# Fitting a nanobody to a DUF4286 protein

The surface in question is a helical stretch and a neighbouring strand on a DUF4286 domain-containing protein from Flavobacteriia. It mixes amides and charged side chains with nonpolar ones such as proline, methionine and leucine. The binder covering it is a nanobody, a single antibody domain with three recognition loops, CDR1, CDR2 and CDR3.

Target sequence: MIIYNVTINIDEKIETEWLHWMRKTHIPEVMNTGKFISCRFSKLTSHKEDGSQNYSAQYVCHSKEDLQDYQDNFAPMLQQKSLEKFADKMLAFRTELDIIEDFYSVLS

Starting nanobody: EVQLLESGGGEVQPGGSLRLSCAASGFTLSTDSISWYRQAPGKQREWVSIIYSSGNTEYAESVKGRFTISRDNAKNTLYLQMSSLRAEDTAVYYCARLERDYYGIGYTPRLYWGQGTLVTVKP

Predicted starting complex, target first:
């Protein structure tokens, strides 16, 4: 399985509006493509930046084929919508993670 | 350098047809997604249609069934076939490329615009 990780740096002045849009519009639209099993949306708290905030949206998908289909057929329109709304106030970093192994606590 | 050059605009009667062209240079159309936008006088620029790298297409509701987006990979050219034109279709039409690096670090996707071509539908 693959994690499609999007790390987002945003201007703190628009954080409230951007969070509302992410939670109510953007992440639901990405999930509605049917290409992702889940999304974990998190705030990065360990590196404080002057005037900006960092978040992570981690989408899990079944395969590279599903991720490629998302990139070819859905992502462009979704990214256009994001640029139309938040253009120069948002910077995104995208990485792909191939899950090697999950480890769990054996304490019980 | 990425460049987009629109052509094929002109004056047309209601119900008429036009084909717009967008010649692309500095990138390969078949590997990217390309959109048409339009801007009517005194209004905000609005999205019209997209063709994805896969060849799949989408249209704004206001143009579905009347407009067809296509590309010619050999000529690296995007087209918009417009038919059943109405006065409301009068606008400057732009092609726009979304530059993406979905596996990079430290970038924001960008829209690259052509200069536009004017379509006037006479009353």

Every structure and outcome here comes from computer predictions of the interface, and none has been measured. Numbering runs sequentially along each chain, with no antibody scheme, and residues belong to the nanobody unless marked as the target's. Each round mutates the parent sequence, the best design so far, and is compared with it.

## The loops along the helical stretch

What happens when S33A, Y52V and P109V are made together? At the start, S33 rests on target P76, Y52 covers target D72, N73, F74 and P76, and P109 only grazes target Q79, L83 and R94.

The trio is predicted to stabilize the complex greatly, and it gives the new parent sequence. A33 stays on target P76, V52 meets target N73, and V109 settles against target Q79 and R94. R100 loses some contacts, but Y107 gains hydrogen bonds to target Q71 and, backbone to backbone, target R94. CDR3 may now fit the strand better, though this round cannot single out a mutation.

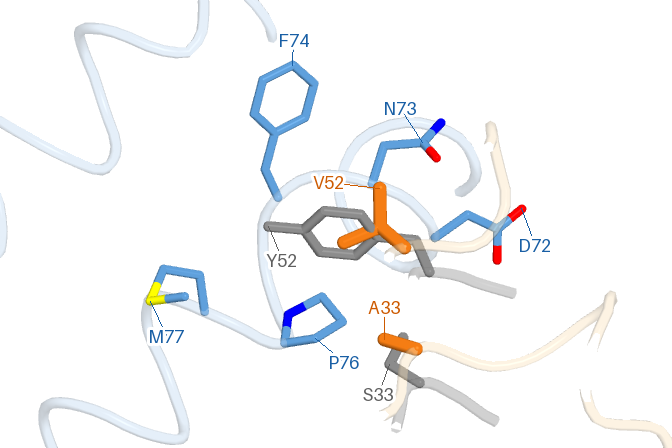
Y52V and S33A, with old side chains in gray, new ones in orange, and target D72, N73, F74, P76 and M77 in blue. Dashes in these pictures mark polar contacts in a single prediction; the text counts only contacts that most of the models share.

How do V52L, L98F and T108A fare? V52 touches target N73, L98 lies on target P76 and Q80, and T108 leans on target L91 and F93.

They are predicted to be harmless but no improvement, so the parent sequence stays. L52 also reaches target P76, F98 adds target Q79, and R100 forms a salt bridge with target E96. However, A108 leaves its nonpolar partners, and the hydrogen bonds from S35 to target Q80 and Y37 to target E84 disappear. Gains and losses plausibly cancel.

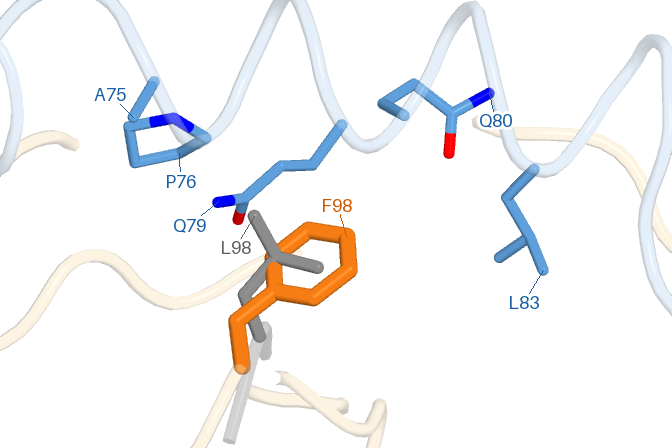
L98F beside target P76, Q79, Q80 and L83.

What would you expect from V52Y, E99A and V109P? V52 sits on target N73, V109 sits on target Q79 and R94, and E99 has no lasting contact.

Affinity is expected to fall sharply, and the set is dropped. Y52 spreads over target D72, N73 and P76, but P109 keeps only target Q79, and Y107 loses its bond to target Q71. Wider coverage by CDR2 apparently cannot make up for a disturbed CDR3.

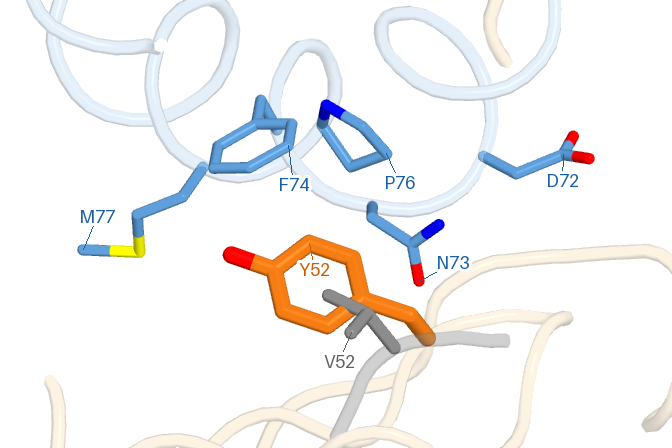
V52Y with target D72, N73, F74, P76 and M77.

## Where CDR3 meets the strand

Suppose we make E58I, Y107N and V109S: what follows? E58 brushes target M77, and V109 contacts target Q79 and R94. Y107 hydrogen-bonds to target Q71 and E96, lies against target R94 and pairs with its backbone.

This is predicted to be very harmful. I58 hardly engages, N107 retains only the backbone bond, and S109 hydrogen-bonds to target Q79 and R94. These new polar contacts seem a poor exchange for the packing of tyrosine and valine.

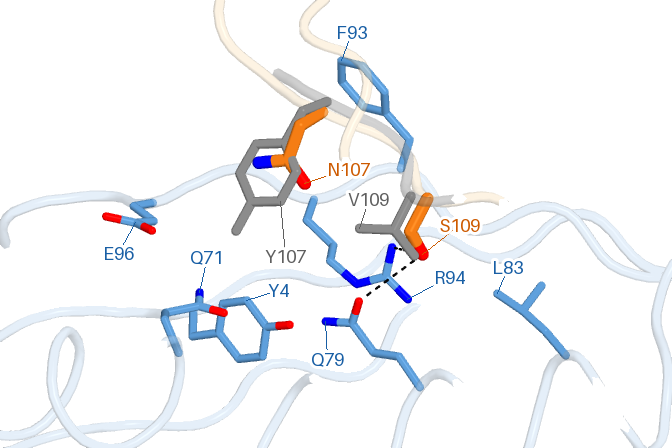
Y107N and V109S among target Q71, Q79, R94 and E96.

What does V109P do alone, replacing the valine that rests on target Q79 and R94?

It is predicted to destabilize the complex severely, and no reliable bound arrangement emerges. Here the effect belongs to one position. Proline restricts the backbone and lacks an amide hydrogen, so it may hinder the shape that CDR3 needs beside the strand.

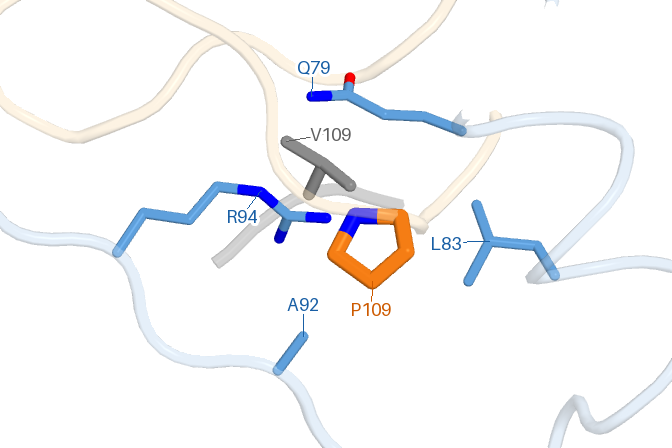
V109P laid onto the parent sequence's pose, near target Q79, L83, A92 and R94.

Where do S35T, V52T, Y103F and Y107F lead? S35 hydrogen-bonds to target Q80, V52 touches target N73, Y103 skims target F93, and the Y107 side chain bonds to target Q71 and E96.

Together they are expected to reduce affinity greatly. T52 and F103 behave much like their predecessors, and F107 holds target R94 but has no hydroxyl for the side-chain bonds. T35 loses target Q80, while Y37 loses its bond to target E84. Even conservative substitutions can remove hydrogen bonds, which is the likely cost here.

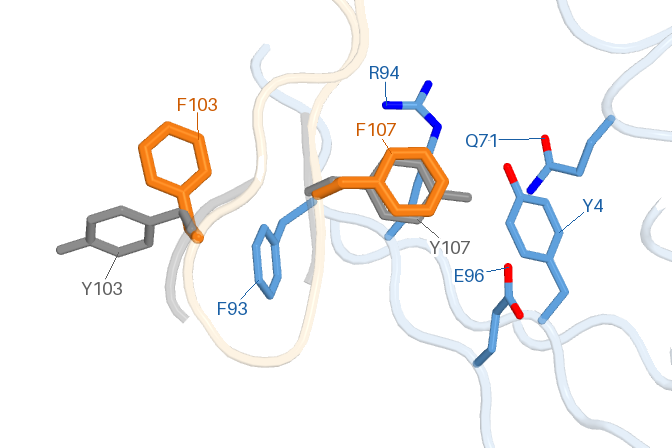
Y107F and Y103F near target Q71, F93, R94 and E96.

And how about S54T, Y103D, G106L and Y107I? S54 bonds to target N73, Y103 and G106 hover near target F93, and Y107 spans target Q71, R94 and E96.

The prediction is a much less stable complex. T54 adds contact with target D72 and L106 with target F93, while D103 has no steady partner. I107 keeps the backbone pairing and touches target E96, but loses tyrosine's side-chain bonds and its packing against target R94. Those losses may outweigh the additions.

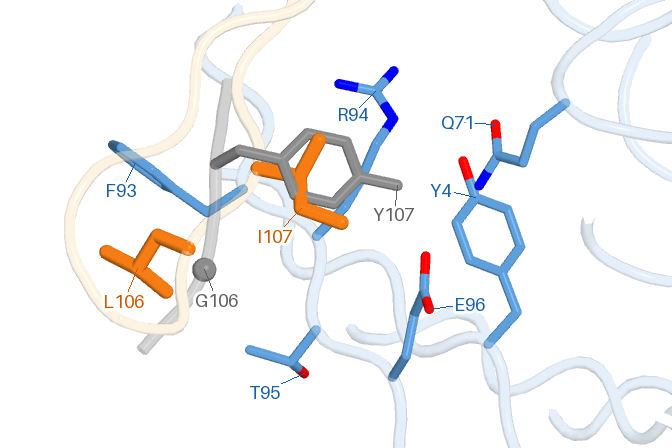
Y107I and G106L facing target Q71, F93, R94, T95 and E96.

## The two flanks of the site

What comes of S53R, S54T, E58Q and T108V? S53 is just within reach of target D72 and N73, S54 bonds to target N73, E58 grazes target M77, and T108 lies on target L91 and F93.

The combination is expected to enhance affinity, and all four mutations enter the parent sequence. R53 forms a salt bridge with target D72, which T54 also touches while bonding to target N73. Q58 stays peripheral, and V108 keeps threonine's partners. Charge pairing and a better nonpolar match could both contribute.

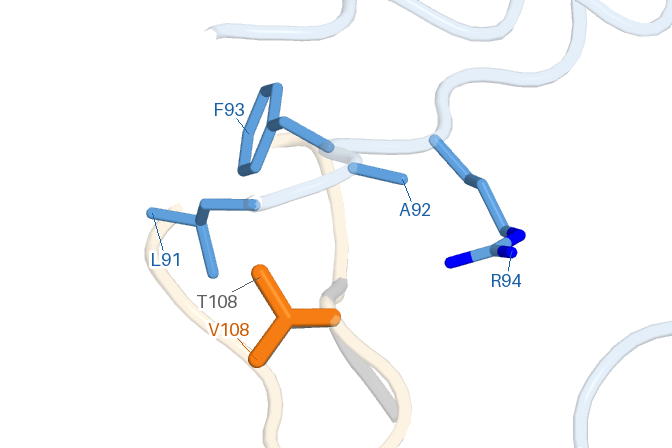
T108V against target L91, A92, F93 and R94.

How does the complex respond to T54H, V109Y and L111S? T54 engages target D72 and N73, V109 target Q79 and R94, and L111 target Q80 and L83.

The mutations are predicted to be highly harmful. The nanobody cannot be placed with confidence, so there are no new contacts to read. Crowding at 109 and lost nonpolar bulk at 111 are possible causes.

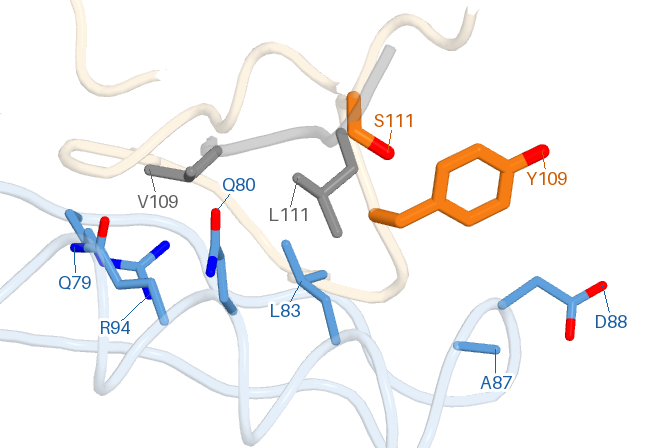
V109Y and L111S laid onto the parent sequence's pose, with target Q79, Q80, L83 and R94.

## Between helix and strand

What should S35R, I50L and Y107D do? S35 bonds to target Q80, I50 covers target P76 and M77, and Y107 links target Q71 with target R94 and E96.

A large drop in affinity is expected. R35 bonds to target Q80 and the backbone of target P76, and L50 keeps the same partners, but L98 loses its hold on the helix. D107 makes only the backbone bond. Arginine may crowd L98, and aspartate may sit poorly near the acidic target E96.

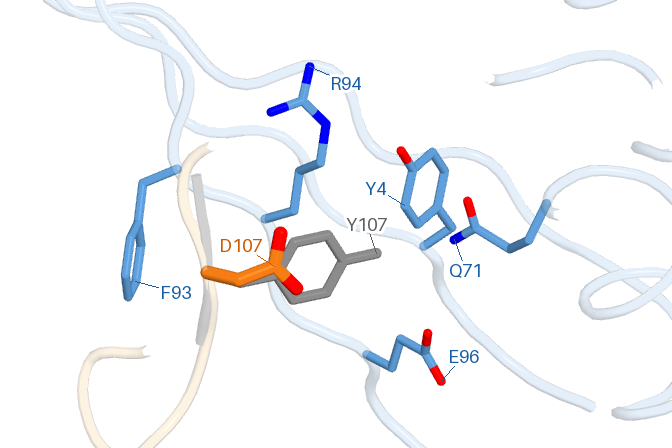
Y107D with target Y4, Q71, F93, R94 and E96.

Which way do Y107G, V109T, R110L and L111I move things? Y107 and V109 both lie against target R94, R110 skirts target L91 and L83, and L111 rests on target Q80 and L83.

They are predicted to destabilize the complex heavily, leaving no trustworthy bound structure. Glycine removes the ring and adds flexibility, which might loosen CDR3, but the four effects cannot be separated.

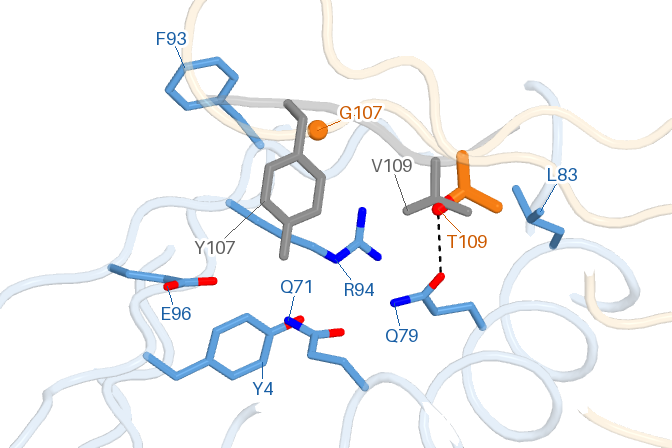
Y107G and V109T near target Q71, Q79, R94 and E96.

What about E99A by itself, at a CDR3 position with no lasting target contact?

It is predicted to be helpful and joins the parent sequence. A99 has no steady partner either, so contacts do not explain the gain. Perhaps removing the charge favors the loop's bound shape. Notice that this mutation appeared earlier with V52Y and V109P, where any benefit was hidden.

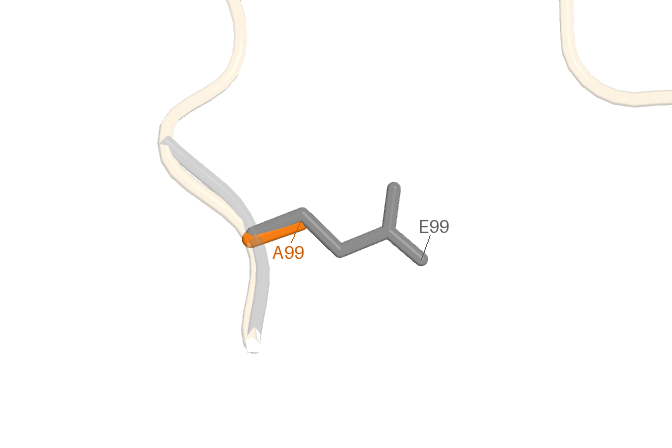
E99A, with no target residue close enough to be drawn.

How does Y107W compare with the tyrosine, which bonds to target Q71 and E96 and lies along target R94?

Expected affinity is about unchanged, and the parent sequence keeps tyrosine. W107 preserves the backbone pairing and presses against target Y4, R94 and E96. Its broader ring seems to repay the lost side-chain bonds with extra packing.

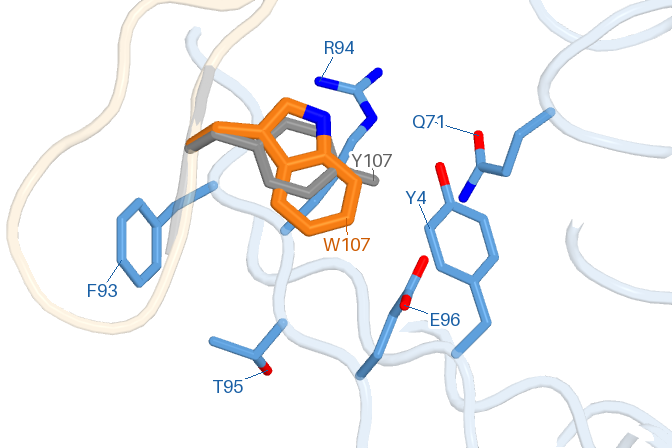
Y107W among target Y4, Q71, R94 and E96.

What is the effect of T54S, Q58E and V109T? T54 contacts target D72 and N73, Q58 lightly brushes target N73 and M77, and V109 meets target Q79 and R94.

These are expected to reduce affinity, plainly though not drastically. S54 keeps a bond to target N73 but leaves target D72, and E58 remains marginal. T109 bonds to target Q79 but leaves target R94, and I105 slips off target F93. Lost packing probably outweighs the added hydrogen bond.

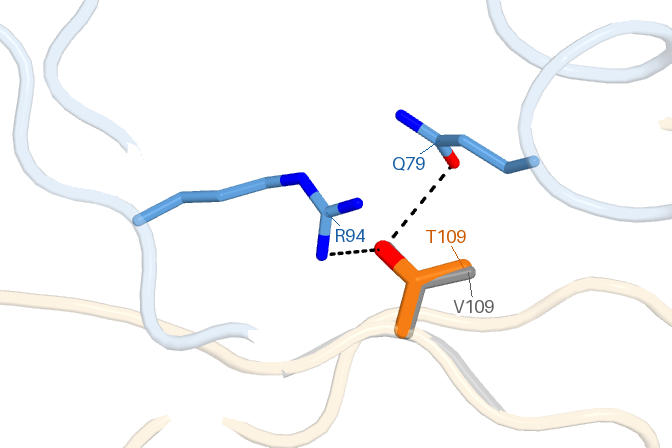
V109T beside target Q79 and R94.

What do you predict for L98I, Y107S and L111V? L98 touches target P76 and Q80, Y107 target Q71, R94 and E96, and L111 target Q80 and L83.

The set is predicted to do substantial harm. I98 keeps its partners, but S107 retains only the backbone bond and V111 only target L83. Elsewhere, V52 loses target P76 and V108 loses target L91. The smaller side chains likely leave the interface underfilled.

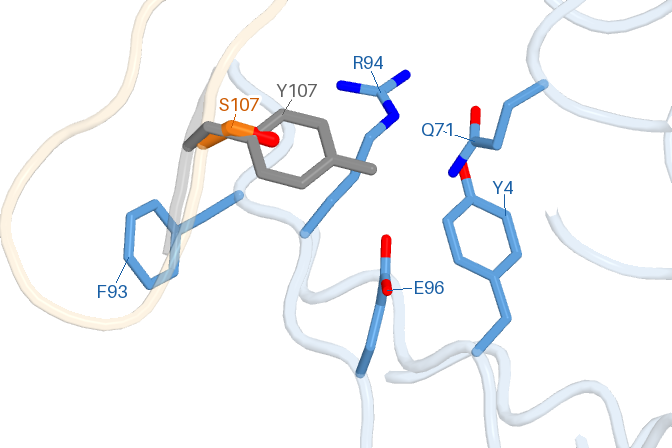
Y107S facing target Y4, Q71, F93, R94 and E96.

## Around the rim

What changes with S35T, R53L, Y103G and R110Y? S35 bonds to target Q80 and R53 pairs with target D72, while Y103 and R110 make only glancing contacts, with target F93 and with target L83 and L91 respectively.

Strong destabilization is predicted. L53 cannot form the salt bridge, T35 again loses target Q80, and Y37 again loses its bond to target E84. G103 and Y110 stay marginal, so the missing polar links are the likelier explanation.

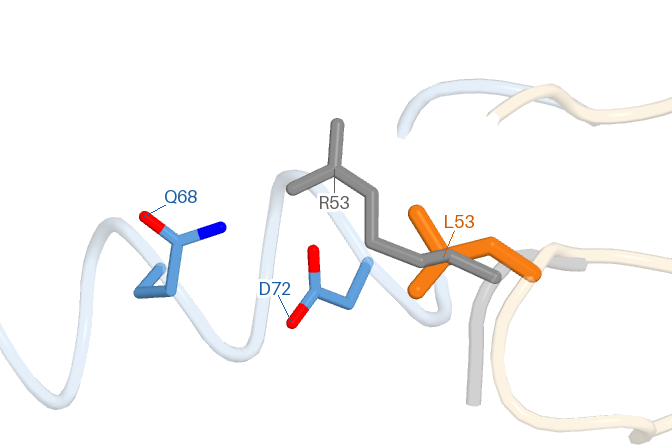
R53L near target Q68 and D72.

How do T31I, Q58D and V108P turn out? T31 has no steady contact, Q58 grazes target N73 and M77, and V108 lies on target L91 and F93.

They are expected to reduce affinity steeply. Neither I31 nor D58 engages the target, and P108 keeps target F93 but loses target L91. Since a variant with alanine here held level despite losing that packing, proline's backbone constraint or the other mutations may matter more.

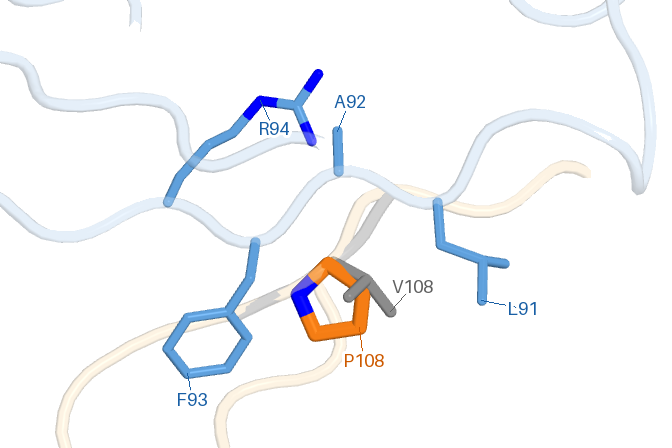
V108P with target L91, A92, F93 and R94.

## The whole interface

The best design is the parent sequence established by E99A. It carries S33A, Y52V, S53R, S54T, E58Q, E99A, T108V and P109V. Its interface is modelled with confidence, and the complex is predicted to be far more stable than the starting one.

Final nanobody: EVQLLESGGGEVQPGGSLRLSCAASGFTLSTDAISWYRQAPGKQREWVSIIVRTGNTQYAESVKGRFTISRDNAKNTLYLQMSSLRAEDTAVYYCARLARDYYGIGYVVRLYWGQGTLVTVKP

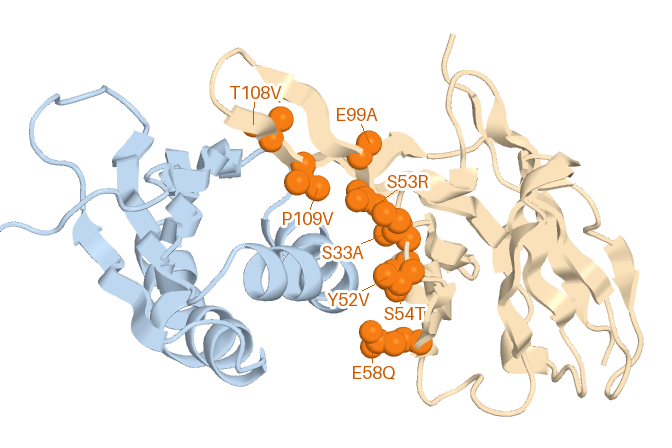
The final complex, with the target in pale blue, the binder in pale orange, and side chains that differ from the start as orange spheres.

So what does this target want? Along the strand, the predictions favor a CDR3 that pairs its backbone with target R94 and offers a large aromatic residue at 107. Tyrosine, bonding to target Q71 and E96, and tryptophan, packing more widely, do about equally well. Valine is favored at 109, against target Q79 and R94, while V108 suits the nonpolar target L91 and F93. At 99, alanine is preferred to glutamate despite making no steady contact.

Along the helical stretch, the favored design covers target P76 and M77 with the nonpolar A33, W47, I50, V52 and L98, and target L83 with L111. Small, polar S35 bonds to target Q80, and Y37 bonds to target Q80 and E84. Positively charged R53 meets target D72, with T54 and N56 bonding to target N73.

The clearest thing to avoid is proline at 109. The predictions also disfavor variants with nonaromatic residues or phenylalanine at 107, polar or bulky residues at 109, proline at 108, larger residues at 35, smaller ones at 111, or leucine at 53. Those warnings are less certain, because each comes from mutations made in combination.